The target was a cobalamin biosynthesis protein from Bacillales, or possibly one domain of it: MTTWNLSETKHHVLICNGSSCMRKGGEEATQAFRDEITKLDLDSTIHTTRTRCNGRCKDACVAIVYPEGTWYKGLTPELSREIVQQHLVKGEIVEEAVIYQYENNSFTPPVNSKSIKGIEKPVKENV

The starting binder was a 124-residue nanobody: DVQLVESGGGLVHPGGSLRLSCAASGRTSSLNAMGWFRQAPGKDREFVAAIILLFGVTYYADSVQGRFTISRDNDKNSVYLQMNSLKPEDTAVYYCAARRFPRRIRYEESYDYWGRGTQVTVSS

The two are predicted to dock like this:
């Protein structure tokens, strides 16, 4: 049982551990993410959370980086380490693995991305 | 809100040196990176250099690599561009820029705040 002090946290990473992501190596990717953070002495700066399904199972395994709102697909141990090094330390997103970025008040696929659109959410007209 | 003020521009001979400064004020604790772009007459604005404020990681355009050095002073919320071995091709208005979150560091769209610019002229 642990209650972490997050006052010095600069990034919060949500790593999908839902059923589809775990079948696609989500545990190994989670461990690689956490091991790289510890190896670089960044535990006070970067906080990770294991989540249930995030609704992007065809992109498994996904990770979400806050505060910027960047969604990554296809996590492997190698991509996990690359995200820590390139995105979280060097400040350069791993563009080829991005499915959404938050910009202009919305989550938008990168320009020229072949991202999976997914199922449209219903629009309710009950007022 | 964040304001950026450039200084240090001017006229210099080819092969000379110049040091640009950019001071940030306002909500500076929200900034992730600061950097420099430049725009020569009739050309698009282009990336020059950037620094990640927390970790000190630096980026340079190929055209200035080895000649320009970006540095930071965290206590003064300032960044500096030391420009050595200046060439006529370096003549441009130099803009300081700042961003809140990691994005594509070399792209001007990734930067939320901009200064008014300072003129650098390299001429005989």
């Amino acid at each position: 049982m642990t209650t972490w002090n997050l006052s010095e946290t600069k990034h919060h990473v949500l790593i999908c551990n839902g059923s589809s992501c775990m079948r696609k190596g989500g545990e190994e990717a989670t461990q690689a993410f956490r091991d790289e953070i510890t190896k670089l002495d960044l535990d006070s700066t970067i906080h990770t959370t294991r989540t249930r399904c995030n609704g992007r199972c065809k992109d498994a395994c996904v990770a979400i980086v806050y505060p910027e709102g960047t969604w990554y697909k296809g996590l492997t141990p190698e991509l996990s380490r690359e995200i820590v090094q390139q995105h979280l330390v060097k400040g350069e997103i791993v563009e080829e693995a991005v499915i959404y970025q938050y910009e202009n008040n919305s989550f938008t696929p990168p320009v020229n991305s072949k991202s999976i659109k997914g199922i449209e959410k219903p629009v309710k007209e009950n007022v | 809100d964040v304001q950026l003020v450039e200084s240090g521009g001017g006229l210099v001979h080819p092969g000379g040196s110049l040091r640009l400064s950019c001071a940030a004020s306002g909500r500076t604790s929200s900034l992730n990176a600061m950097g420099w772009f430049r725009q020569a007459p009739g050309k698009d604005r282009e990336f020059v250099a950037a620094i990640i404020l927390l970790f000190g990681v630096t980026y340079y355009a190929d055209s200035v690599q080895g000649r320009f050095t970006i540095s930071r002073d965290n206590d003064k919320n300032s960044v500096y561009l030391q420009m050595n071995s200046l060439k006529p091709e370096d003549t441009a208005v130099y803009y300081c820029a700042a961003r809140r979150f990691p994005r594509r560091i070399r792209y001007e769209e990734s930067y939320d705040y901009w200064g008014r610019g300072t003129q650098v002229t390299v001429s005989s």

Residues are numbered sequentially along each chain, with no antibody scheme. All structures and binding effects here are computed estimates, and none was measured.

The site centred on the target's His87 to Glu95, where a short loop joins two helical segments. The nanobody's CDR2 lay against target Lys10, Leu42 and Val89 to Gly91. Its CDR3 covered the loop and reached target His11, Pro67, Glu68 and the strand carrying Tyr102. Each variant was compared with the best design so far, called the reference.

## Round 1: R103Q

Introducing R103Q brought a large decline in predicted binding. In CDR3, Arg103 had paired backbone to backbone with target Ile93 and hydrogen-bonded to the backbone of target Tyr102. The shorter, neutral glutamine gave no reliable docked structure, so the cause could not be traced. The starting design remained the reference.

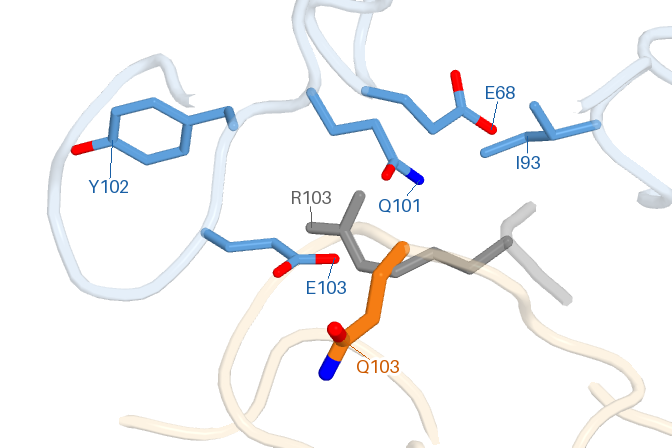
R103Q near target Ile93, Tyr102 and Glu103, with the old side chain gray, the new one orange and target residues blue. Only one of the repeated predictions is pictured each time, with dashes for its possible hydrogen bonds; only those that persist from model to model count as bonds in the text.

## Round 2: L54E

Given L54E, the binder was expected to bind better. Leu54 in CDR2 had simply rested against target Lys10, whereas glutamate formed a salt bridge with it. An acidic side chain probably suited this positively charged neighbour better than a hydrocarbon did. The mutation was carried forward.

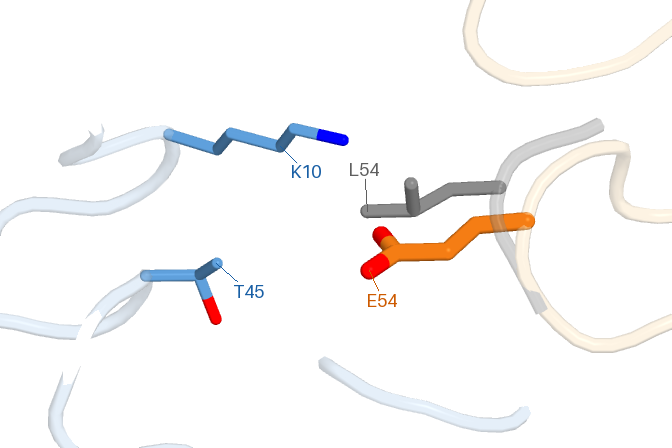
L54E beside target Lys10 and Thr45.

## Round 3: F55Y

F55Y against the reference: the predicted advantage went to the reference. Tyrosine kept this CDR2 position's packing against target Leu42 and Val89 and added a hydrogen bond to target Thr45. However, binder Glu54 lost its salt bridge, and binder Pro102 lost touch with target His11. Accommodating the hydroxyl may have shifted the binder, costing more than the new bond returned. Phe55 stayed.

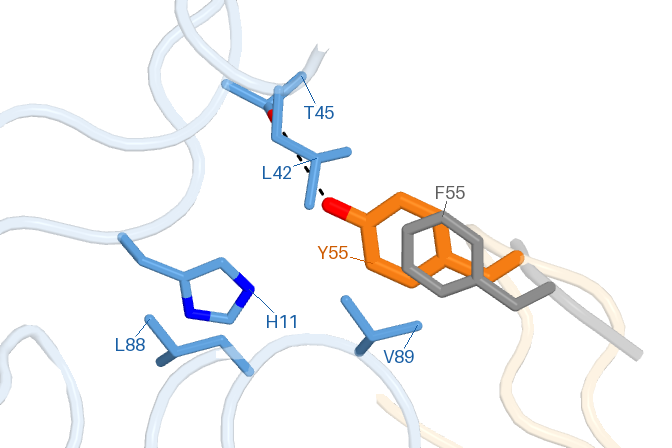
F55Y among target Leu42, Thr45 and Val89.

## Round 4: I52T, R104I and Y107R

Together, I52T, R104I and Y107R likely made a tighter binder. In CDR3, Ile104 gave up arginine's salt bridge to target Glu95 and packed against target Glu92, Ile93 and Glu95. Arg107 took over the bridge, from a position where tyrosine had made no lasting contact. In CDR2, Thr52 only grazed target Lys90 and Gly91, which isoleucine had packed against.

Elsewhere, binder Glu54 traded its Lys10 bridge for a hydrogen bond to target His11, binder Pro102 left His11, and binder Arg103 regained its backbone pairing with target Ile93. Separating packing and charge between two positions may have helped, though no one mutation could be credited. All three entered the reference.

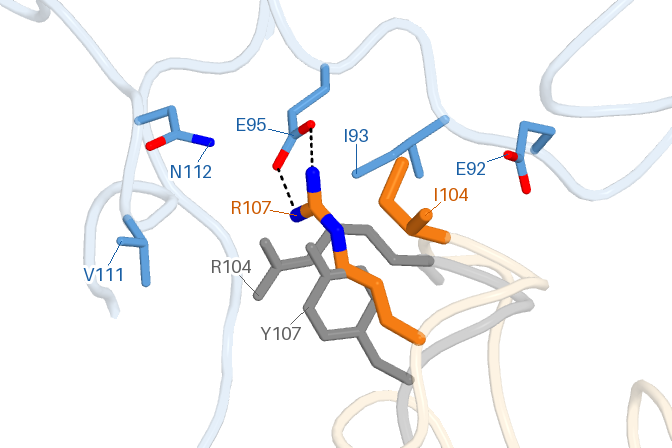
R104I and Y107R near target Glu92, Ile93 and Glu95.

## Round 5: E54P, F55Y and V57S

Introducing E54P, F55Y and V57S produced a steep fall in predicted binding, with no dependable placement on the target. Proline removed Glu54's capacity to bond to target His11 and constrained the CDR2 backbone. Serine offered less nonpolar surface than Val57 had laid against target Lys90, and Tyr55 had already fared poorly alone. Any of these could have contributed, and none was kept.

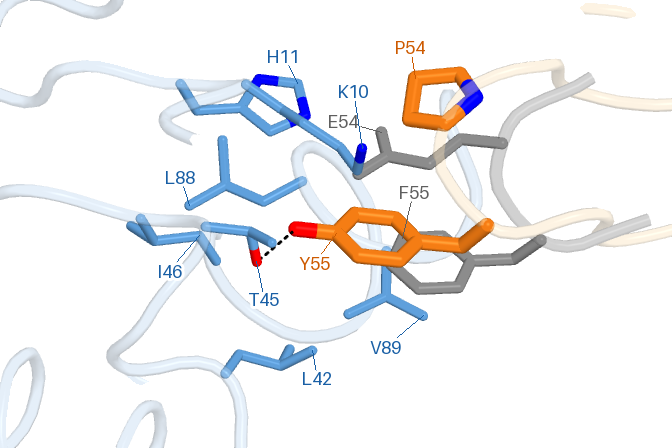
F55Y and E54P near target Lys10, His11, Leu42 and Val89.

## Round 6: E54R and I104R

With E54R and I104R, the binder was expected to bind much worse. Arg54 contacted target Thr45 in place of Lys10 and His11, perhaps because a positive charge was unwelcome beside the lysine. Arg104 bridged to target Glu95 again, but binder Arg107 lost its own bridge, suggesting that the two competed for one carboxylate. Binder Pro102 touched target His11 once more, yet the pair was discarded.

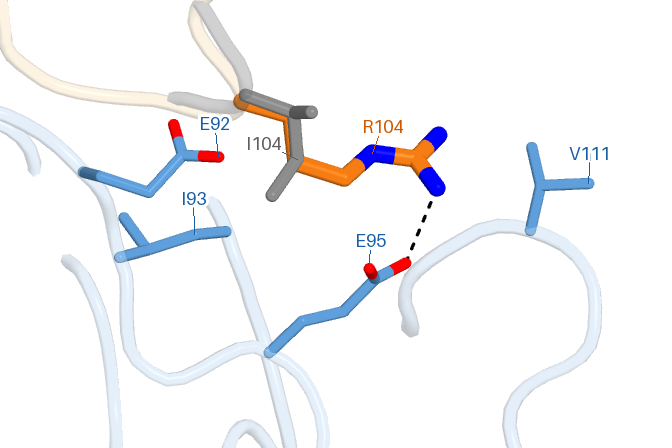
I104R beside target Glu92, Ile93 and Glu95.

## Round 7: R107G

R107G against the reference: the reference came out ahead in predicted binding. Glycine removed the salt bridge to target Glu95 and made no steady contact in its place. This single mutation supported a real contribution from Arg107, although glycine may also have loosened CDR3. Arginine was retained.

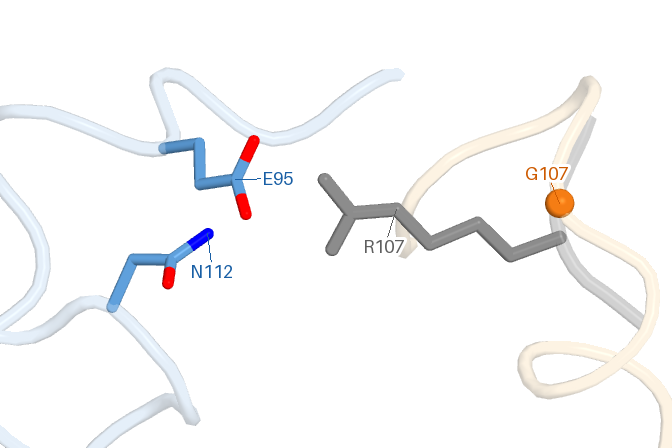
R107G near target Glu95 and Asn112.

## Round 8: R99Y and R107K

R99Y and R107K likely made a far looser binder. Tyr99 in CDR3 preserved arginine's hydrogen bond to the backbone of target Gly91, and Lys107 preserved the bridge to target Glu95. The only contact to disappear was binder Arg103's bond to target Tyr102, so the contacts did little to explain so large a drop. The reference stood.

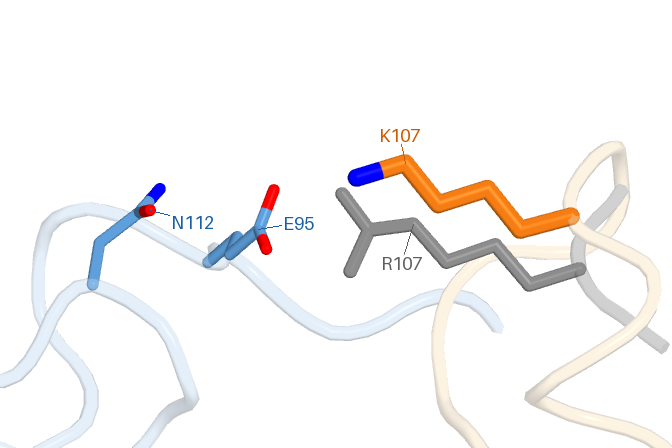
R107K near target Glu95 and Asn112.

## Round 9: T52I, R103K and I104H

Introducing T52I, R103K and I104H lowered predicted binding. Ile52 restored packing against target Lys90. Lys103 kept the backbone pairing with target Ile93 but lost the bond to target Tyr102, while His104 touched target Ile93 and Glu95 but no longer Glu92. Binder Glu54 also lost its bond to target His11. Several modest losses may have added up, and the variant was set aside.

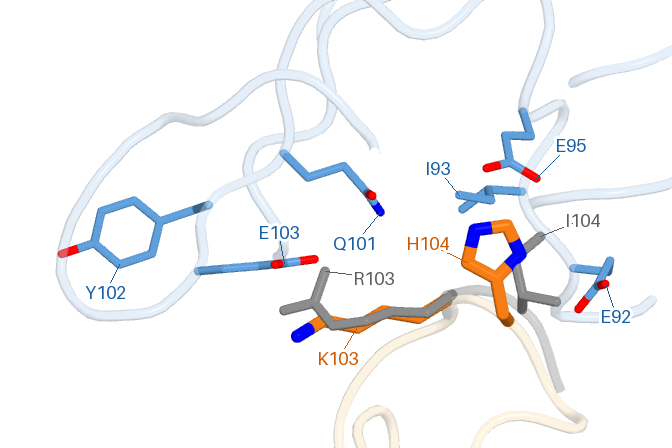
R103K and I104H near target Glu92, Ile93, Glu95 and Tyr102.

## Round 10: R99L, P102L and R103L

Given R99L, P102L and R103L, the binder was predicted to bind far worse, and no trustworthy complex emerged. Leucine side chains could not replace the arginines' hydrogen bonds to the backbones of target Gly91 and Tyr102. Pro102 had packed against target His87 and Gly91, and its rigid ring may also have shaped CDR3. The effects could not be separated, and all three were dropped.

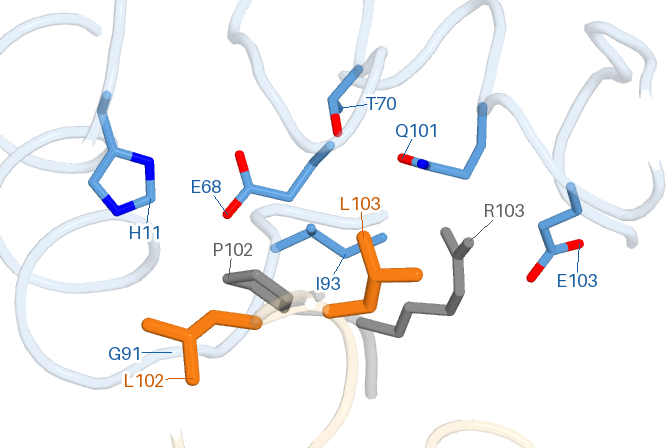
R103L and P102L near target His11, Glu68, Gly91 and Ile93.

## Round 11: T52E, P102M and I104V

T52E, P102M and I104V against the reference: the prediction favored the reference by a wide margin. The variant had no convincing docked arrangement. Glutamate brought a charge to a position that had scarcely met target Lys90 and Gly91, methionine replaced the proline against target His87 and Gly91, and valine trimmed the side chain against target Ile93. Pro102 had again been replaced, though never alone. Nothing was carried forward.

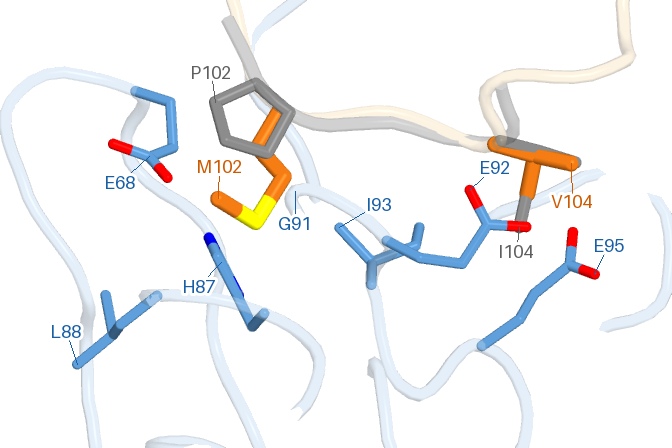
P102M and I104V near target His87, Gly91, Ile93 and Glu95, with the variant laid onto the earlier design's pose.

## Round 12: R99T

R99T likely made a looser binder. Arg99 had reached the backbone of target Gly91, whereas the short, branched threonine made no consistent contact. Binder Arg103 gained a salt bridge to target Glu103, but this evidently did not compensate. Threonine may have been too small to fill the space arginine left, and it was not adopted.

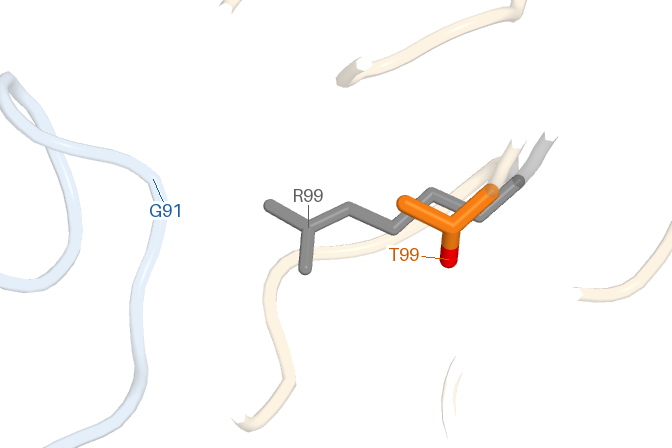
R99T near target Gly91.

## Round 13: R103G

Introducing R103G led to a decline in predicted binding. Glycine lost the bond to target Tyr102 but kept the backbone pairing with target Ile93 and added another with target Gly91. That pairing therefore needed no side chain, although arginine seemed to contribute something more. The contacts did not reveal why glycine still docked when glutamine had not. Arg103 stayed.

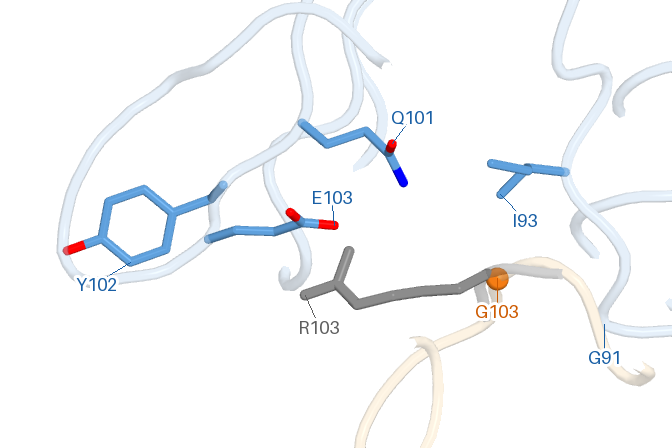
R103G near target Gly91, Ile93 and Tyr102.

## Round 14: R99M and I104V

With R99M and I104V, the binder was expected to bind better. Met99 gave up the hydrogen bond to target Gly91 and only brushed that residue, but binder Asn32 in CDR1 now bonded to the Gly91 backbone. Val104 still packed against target Ile93 and Glu95, though no longer Glu92.

Tyr99 had kept the Gly91 bond in a much poorer variant, so that bond alone could not explain the results at position 99. Long, flexible methionine may have filled arginine's space while letting Asn32 approach. Neither mutation was tested alone, and both entered the reference.

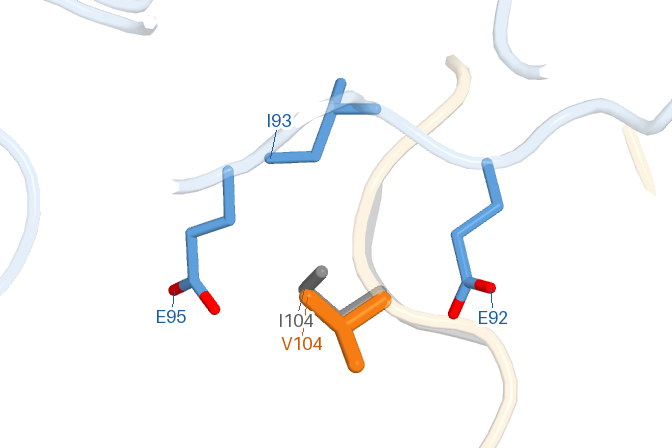
I104V beside target Glu92, Ile93 and Glu95.

## Round 15: Y59Q, I105A and R106H

Y59Q, I105A and R106H against the reference: the predicted advantage lay heavily with the reference, and the variant could not be placed with confidence. Tyr59 in CDR2 had hydrogen-bonded to the backbone of target Lys90. In CDR3, Ile105 had packed against target Glu92 and bonded to it through its own backbone, while Arg106 had only skimmed it. Shorter side chains may have weakened the hold on both sides of the target's loop. None was kept.

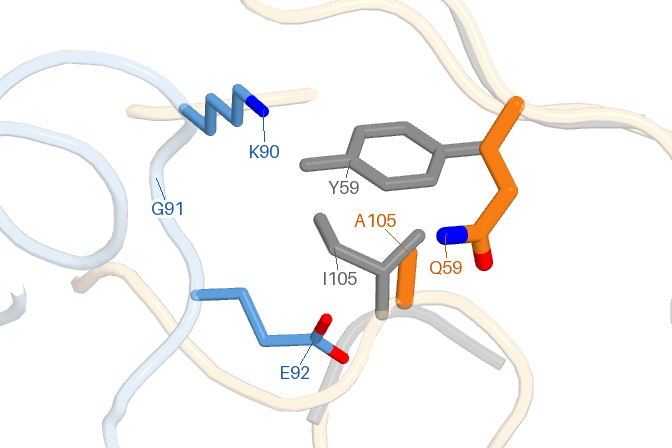
I105A and Y59Q near target Lys90, Gly91 and Glu92, with the variant laid onto the earlier design's pose.

## Round 16: F101G and R103L

F101G and R103L likely made a much looser binder, with no reliable bound structure. Glycine removed the CDR3 ring that had packed against target Pro67 and Glu68. Leucine replaced Arg103, whose only steady contact by then was the backbone pairing with target Ile93. Lost packing and an altered loop shape were both plausible causes. The reference was unchanged.

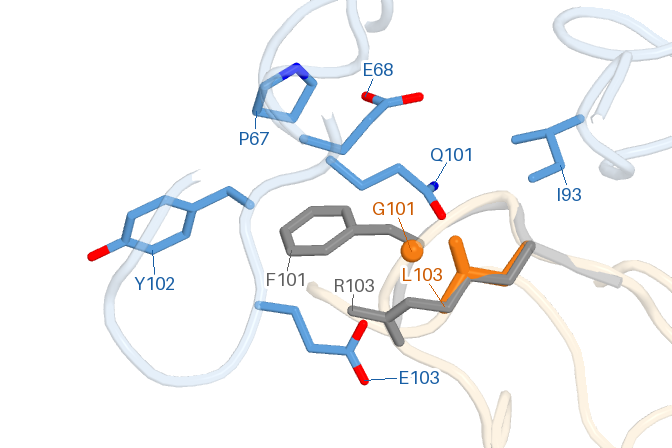
R103L and F101G near target Pro67, Glu68 and Ile93, with the variant laid onto the earlier design's pose.

## The resulting design and its site

The best design came from round 14 and carried I52T, L54E, R99M, R104V and Y107R. It was predicted to bind far better than the start, with a confidently modelled interface: DVQLVESGGGLVHPGGSLRLSCAASGRTSSLNAMGWFRQAPGKDREFVAAITLEFGVTYYADSVQGRFTISRDNDKNSVYLQMNSLKPEDTAVYYCAAMRFPRVIRREESYDYWGRGTQVTVSS

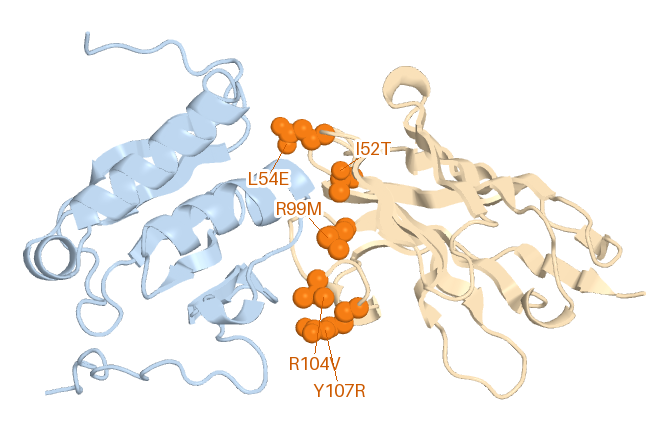
The whole final complex, with the target pale blue, the binder pale orange and the side chains that differ from the start as orange spheres.

The predictions favored a binder that gripped the target's Lys90 to Ile93 stretch with hydrogen bonds. Binder Tyr59 and Asn32 bonded to the backbones of Lys90 and Gly91, while the backbones of binder Ile105 and Arg103 engaged Glu92 and Ile93. Arginine outperformed both glutamine and glycine at position 103.

Around that core, the predictions favored nonpolar packing from binder Phe55 on target Leu42 and Val89, and a branched hydrophobic residue at 104 on target Ile93. Binder Val57 on target Lys90, Phe101 on Pro67 and Glu68, and Pro102 on His87 and Gly91 also seemed worth preserving, though none was tested alone. The favored charges were glutamate at binder position 54, near target Lys10 and His11, and arginine at 107, facing target Glu95. Position 99 did best as methionine, alongside Val104.

The predictions argued against a hydroxyl on Phe55, threonine at 99 and glycine at 107. Less certainly, since the evidence came from combined mutations, they disfavored a positive charge at 54, a second arginine competing for target Glu95, and replacing Pro102.